Engineer: The target is a head decoration protein from Rhodomicrobium.

Target sequence: MTVFHEGRHPGAYIVGEVEYLSRETVTFASGAVVEPGTVVARVTASEKYVPLDPSKNDGSQTADGISFGHVDASAADAVGVITERLTAVSAAELLWPAGITEAQKTAALTALRAKHIKAR

Starting nanobody, numbered sequentially like the target: QVQLVESGGGSVQAGGSLRLSCAASGQTFSDLFSGWFRQAPGKEREGVAALAGDEGKSYYADSVKGRFTVSLDNAKNTVYLQMNSLKPEDTALYYCAAVIELDDGYSTSNIFKYWGQGTQVTVSA

A model of the two together, with the target as the first chain:
Amino acid sequence: MTVFHEGRHPGAYIVGEVEYLSRETVTFASGAVVEPGTVVARVTASEKYVPLDPSKNDGSQTADGISFGHVDASAADAVGVITERLTAVSAAELLWPAGITEAQKTAALTALRAKHIKAR
Amino acid sequence: QVQLVESGGGSVQAGGSLRLSCAASGQTFSDLFSGWFRQAPGKEREGVAALAGDEGKSYYADSVKGRFTVSLDNAKNTVYLQMNSLKPEDTALYYCAAVIELDDGYSTSNIFKYWGQGTQVTVSA
Repeated sequence: MTVFHEGRHPGAYIVGEVEYLSRETVTFASGAVVEPGTVVARVTASEKYVPLDPSKNDGSQTADGISFGHVDASAADAVGVITERLTAVSAAELLWPAGITEAQKTAALTALRAKHIKAR
Repeated sequence: QVQLVESGGGSVQAGGSLRLSCAASGQTFSDLFSGWFRQAPGKEREGVAALAGDEGKSYYADSVKGRFTVSLDNAKNTVYLQMNSLKPEDTALYYCAAVIELDDGYSTSNIFKYWGQGTQVTVSA
């Protein structure tokens, strides 16, 4: 379950990025309200984005980006912006699914580093 | 200590092609993240393309995908921007930029530390 934090600013986790290159506009799949800083994944079959879920095997288990802003996909798919590449981020500002282990966080950060998203 | 020198700018008619070059000294491009930026008069500078020199991965702004290609010549320590199917909207001063590490403490709007002088590209209708 994604933890929601009222008042979080879009992009607060960003230490540095490449303007016009680092962000991507994507479709978030119906089912969640996504807060800024939420680590997200792409479902392989639909190519839609959801909060990271290490328990899945449909692509949701592999980190692919970080939500830039608030996205309300609770009732239907919604368009949102993610940090998808070429960005330095603050590890302390990232939001993780409840119950995630340190090993699972490390795996997610490794997946993000392959996209040149580096947490510190 | 990284110096970047752009060349290859000029004037061309719409539909034409140009190839920009960026030669580096002080560091090899294979150890750098590099990119091309452009700024038209009265507009904000925008990122056009980026290259992670180590893996050769390239990234493109939507406005140039399919038309522009970045590449690296390690022997000449030079990054190229091949610009095809040019449009008047591509008219701008084009900059080469680079950084050693993505998390080098730069602001959220720009992670690149080293910049060239810029080379003008003018595309006439």

Analyst: Every structure and binding change here comes from a computational model, and none is measured.

Engineer: Is the nanobody's D103->R variant predicted to bind more strongly?

Analyst: No, it appears to bind more weakly. D103 in CDR3 rests against the target's R120, and the variant cannot be placed reliably. Repulsion between the arginines is a plausible cause.

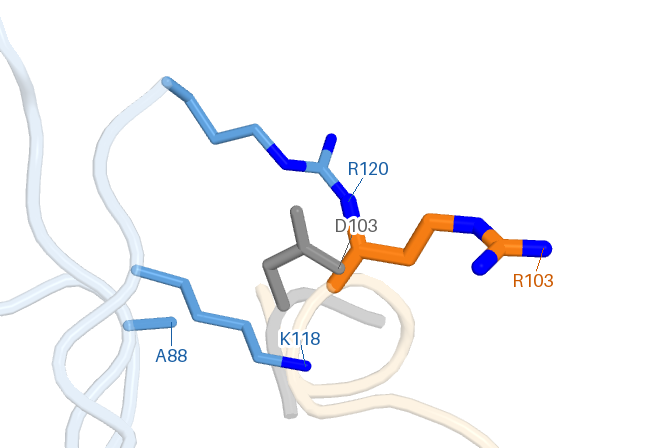
D103->R near target A88, K118 and R120, with the old side chain gray, the new one orange and target residues blue. Here and below, any dashes link polar atoms that lie close in one sampled model; the discussion ignores those that don't recur across predictions.

Engineer: Should T108->I bind worse than the baseline?

Analyst: No, it is predicted to bind better. T108 in CDR3 only grazes target V15 and G16, whereas I108 forms a backbone hydrogen bond with target E17. Binder E101 also gains a salt bridge to target K118, so the swap may help by settling the loop. It joins the baseline.

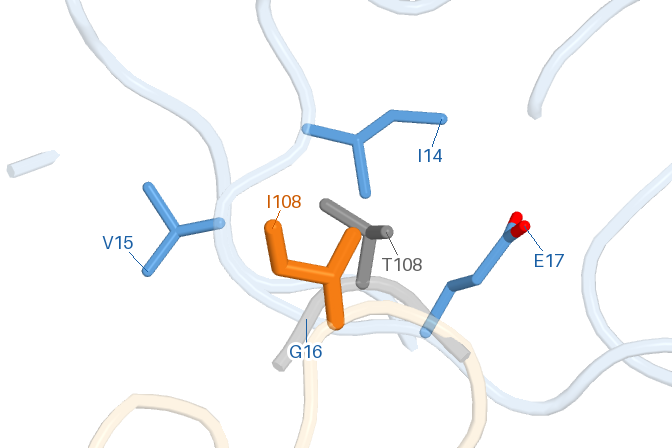
T108->I with target I14 through E17.

Engineer: What happens to binding with F33->W?

Analyst: Predicted binding deteriorates. F33 in CDR1 lies against target H116, and tryptophan yields no dependable pose. The larger ring may not fit there.

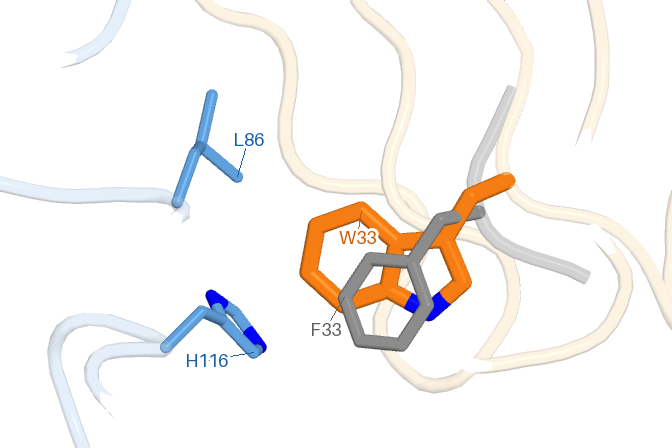
F33->W with target L86 and H116.

Engineer: Is K57->Q predicted to strengthen binding?

Analyst: No, it appears to weaken it. K57 in CDR2 touches target H116. Glutamine hydrogen-bonds to that histidine instead, which may not make up for losing lysine's reach or charge.

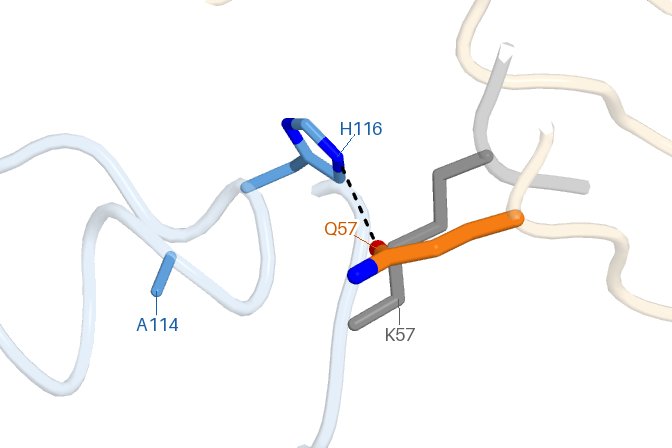
K57->Q with target A114 and H116.

Engineer: Should we expect Y59->R to bind worse?

Analyst: Yes, far worse in the prediction. Y59 in CDR2 contacts target R85, L86 and H116, and hydrogen-bonds to the histidine. Arginine leaves the pose uncertain, perhaps because it removes the ring and puts positive charge near R85.

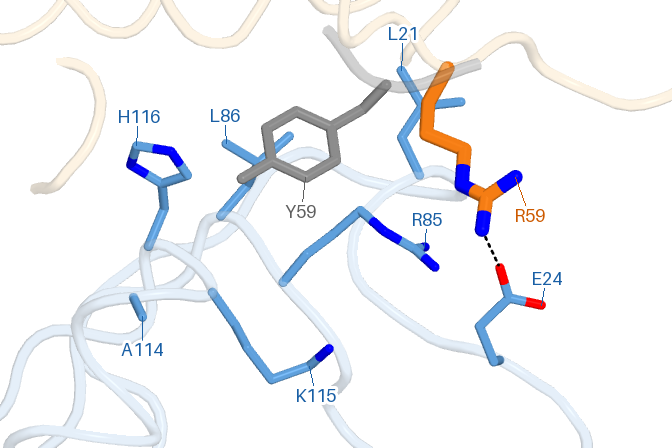
Y59->R with target residues including R85, L86 and H116.

Engineer: How does binding respond to S109->R?

Analyst: It is predicted to improve. S109 in CDR3 makes a backbone hydrogen bond with target E19. Arginine keeps that and adds a salt bridge to the same glutamate, suggesting that positive charge suits this spot. Binder L102 also gains contact with target K118. The baseline now carries T108->I/S109->R.

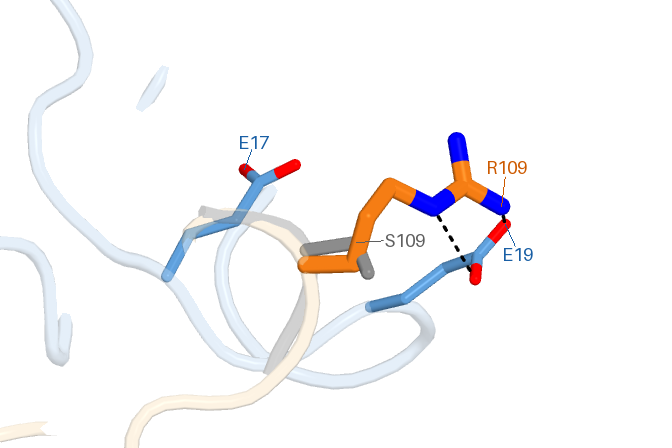
S109->R with target E17 and E19.

Engineer: Does the model give D103->E stronger binding?

Analyst: No, it predicts much weaker binding. Binder D103 now has a salt bridge with target K118. Glutamate still touches K118 and R120 and keeps a backbone hydrogen bond to R120, but the bridge disappears, while binder I108 picks up target I14. Charge alone seems insufficient: aspartate's shorter reach probably matters.

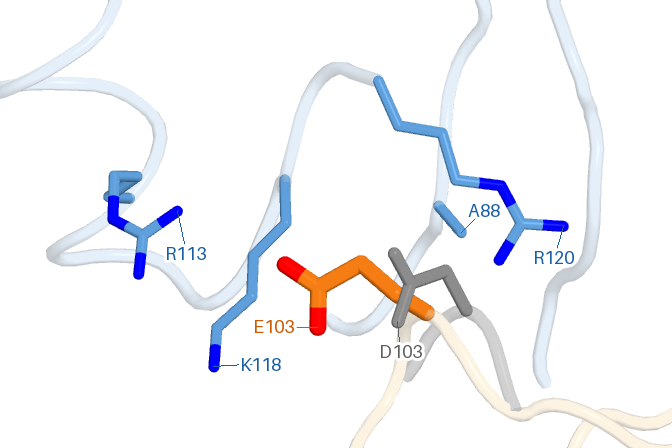
D103->E with target A88, R113, K118 and R120.

Engineer: Would L102->I fall below the baseline?

Analyst: Yes, it is expected to bind worse. L102 in CDR3 nestles against target L86, H116 and K118. Isoleucine keeps L86 but trades the others for T87 and A88. Branching closer to the backbone may steer it away from the histidine.

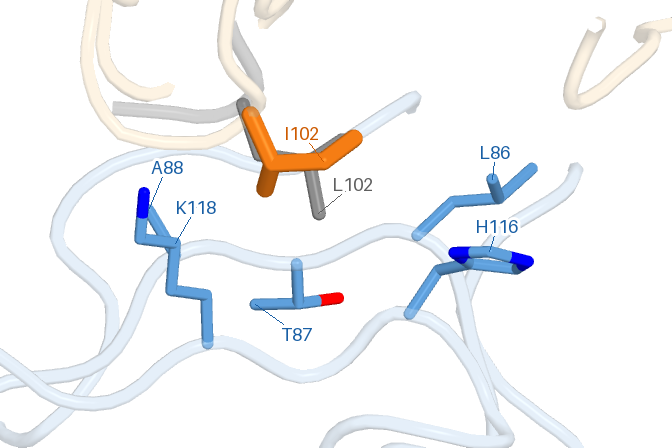
L102->I with target L86, T87, A88, H116 and K118.

Engineer: What does F33->P do to binding?

Analyst: Predicted binding deteriorates sharply. Binder F33 covers target L86 and H116 in this baseline, and the proline variant has no reliable placement. Proline removes the aromatic surface and may distort CDR1. Taken with tryptophan, this suggests a close fit for phenylalanine.

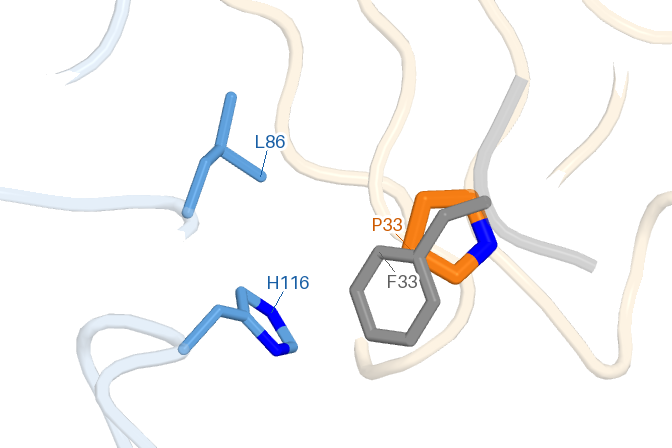
F33->P, laid onto the earlier design's pose, with target L86 and H116.

Engineer: Is E55->D predicted to bind more strongly?

Analyst: Yes, it appears to. E55 in CDR2 only brushes target A114 and H116, while aspartate hydrogen-bonds to H116. Binder D54 also gains a hydrogen bond to H116, and binder K57 one to the backbone of target A114. The shorter acid seems to let this loop close around the histidine. It joins the baseline.

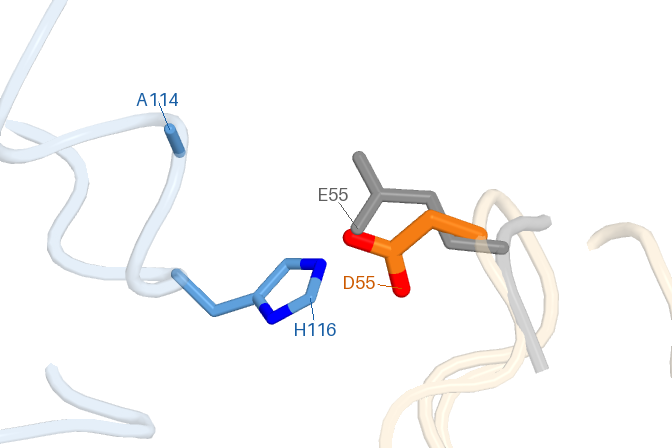
E55->D with target A114 and H116.

Engineer: Should I111->N bind worse than that design?

Analyst: Yes, the model expects worse binding. I111 in CDR3 lies along target G16, E17 and V18. Asparagine keeps the backbone hydrogen bond with E17 but loses V18, probably because a polar side chain suits valine poorly. Binder L102 and D103 also shift toward target T87 and A88, giving up the H116 contact and the K118 salt bridge, respectively.

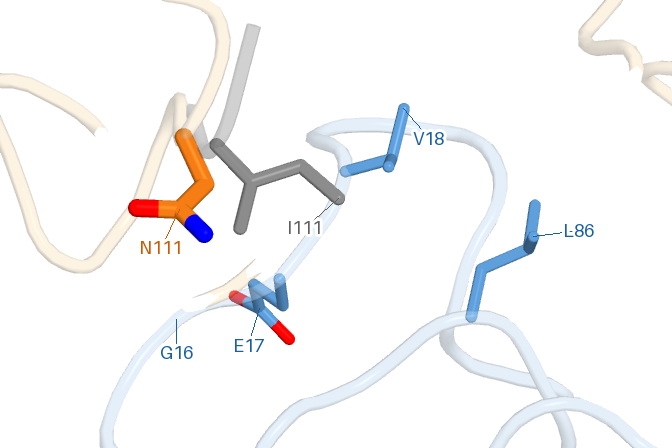
I111->N with target G16, E17, V18 and L86.

Engineer: What happens when the binder carries Y59->F?

Analyst: Predicted binding stays about level. Phenylalanine retains target R85 and L86 and touches H116 without tyrosine's hydrogen bond. Binder D54 and K57 also lose their H116 interactions, at little apparent cost. The ring seems more important than the hydroxyl. The baseline keeps tyrosine.

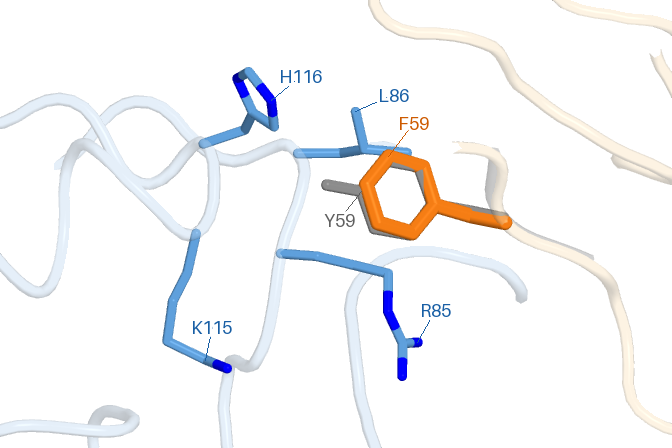
Y59->F with target R85, L86, K115 and H116.

Engineer: Is stronger binding predicted for R109->K?

Analyst: No, it appears comparable. Lysine keeps the backbone hydrogen bond with target E19 but lacks the salt bridge. That bridge alone therefore may not explain arginine's advantage over serine; a nearby positive charge could be enough. Arginine stays.

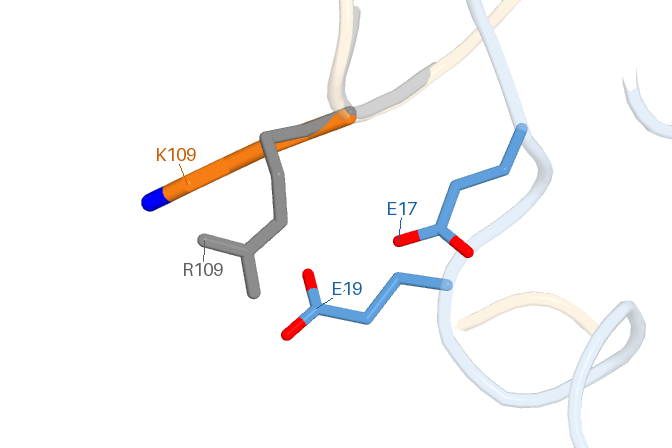
R109->K with target E17 and E19.

Engineer: Should I108->R bind worse?

Analyst: No, the prediction is about the same. Arginine preserves the backbone bond with target E17, touches I14 and hydrogen-bonds to the backbones of G11 and I14. Meanwhile, binder D103 loses its backbone bond to target R120. Such different side chains scoring alike suggests that their shared backbone pairing is what counts. Isoleucine stays.

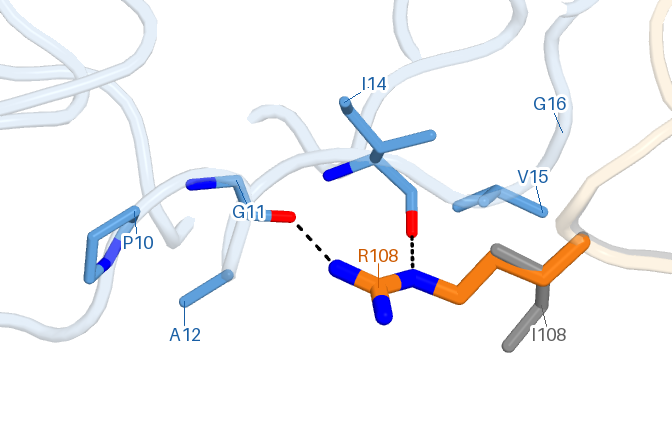
I108->R with target residues including G11, I14, V15 and G16.

Engineer: How does D55->S affect binding?

Analyst: It is predicted to deteriorate. Binder D55 hydrogen-bonds to target H116, which serine hardly reaches, and framework E44 comes near the like-charged target E19. Glutamate also made little contact from position 55, so aspartate seems to combine the appropriate length and chemistry.

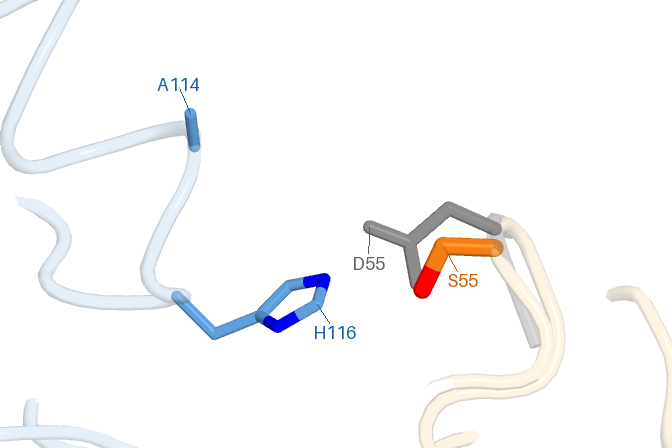
D55->S with target A114 and H116.

Engineer: Is A52->N predicted to bind more tightly?

Analyst: No, it appears to bind far more weakly. A52 in CDR2 sits directly against target H116, and asparagine gives no trustworthy pose. There may be room only for a small side chain.

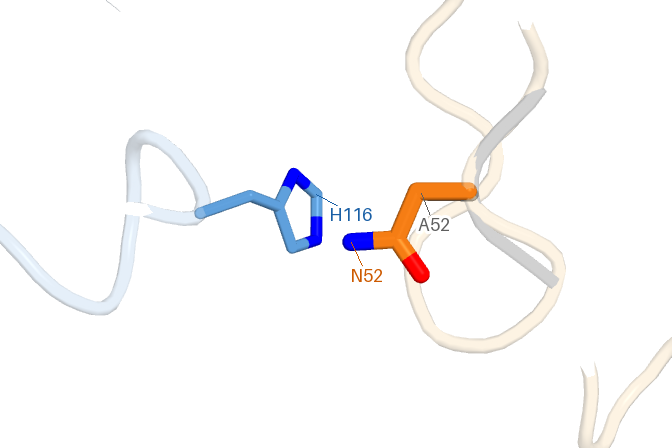
A52->N, laid onto the earlier design's pose, with target H116.

Engineer: Would Y59->E bind worse than the baseline?

Analyst: Yes, it is predicted to be far worse. Binder Y59 contacts target R85 and L86 and hydrogen-bonds to H116, while the glutamate variant cannot be positioned with confidence. Both charges fare badly here and phenylalanine is tolerated, which points to loss of the ring as the shared problem.

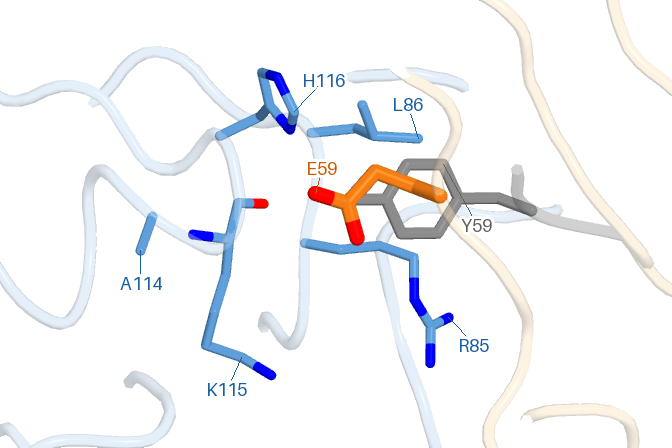
Y59->E with target residues including R85, L86 and H116.

Engineer: Which design comes out best overall?

Analyst: The one carrying E55->D/T108->I/S109->R. It is predicted to bind far better than the starting nanobody, with moderate confidence in the modelled interface.

Its sequence is: QVQLVESGGGSVQAGGSLRLSCAASGQTFSDLFSGWFRQAPGKEREGVAALAGDDGKSYYADSVKGRFTVSLDNAKNTVYLQMNSLKPEDTALYYCAAVIELDDGYSIRNIFKYWGQGTQVTVSA

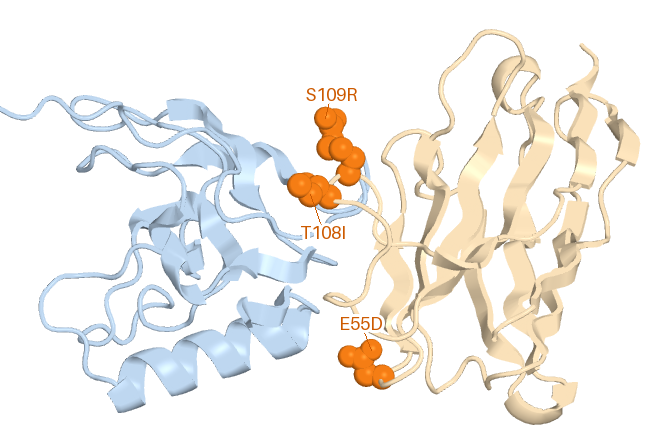
The whole final complex, with the target pale blue, the binder pale orange and side chains that differ from the start as orange spheres.

Engineer: What does this target want from a binder?

Analyst: The predictions favor a close fit around target H116 and L86. On the binder, that means phenylalanine at 33, a small alanine at 52, aspartate at 55, lysine at 57, tyrosine or phenylalanine at 59, and leucine at 102. Beside this patch, target K118 pairs with binder E101 and D103, with the short acid preferred at 103.

Along target G16 to E19, they favor backbone pairing with binder residues 108 to 111. Position 108 accepts isoleucine or arginine, 109 does well with either positive residue, and 111 appears to need a hydrophobic side chain against target V18. Binder F37 and F112 also touch that valine, though neither is varied here.

The predictions argue against extra bulk at binder 33 or 52, proline at 33, a charged replacement for the ring at 59, a longer or positive residue at 103, and a polar one at 111. Even swaps as mild as L102->I or D103->E are predicted to cost binding, so shape deserves as much care as chemical class.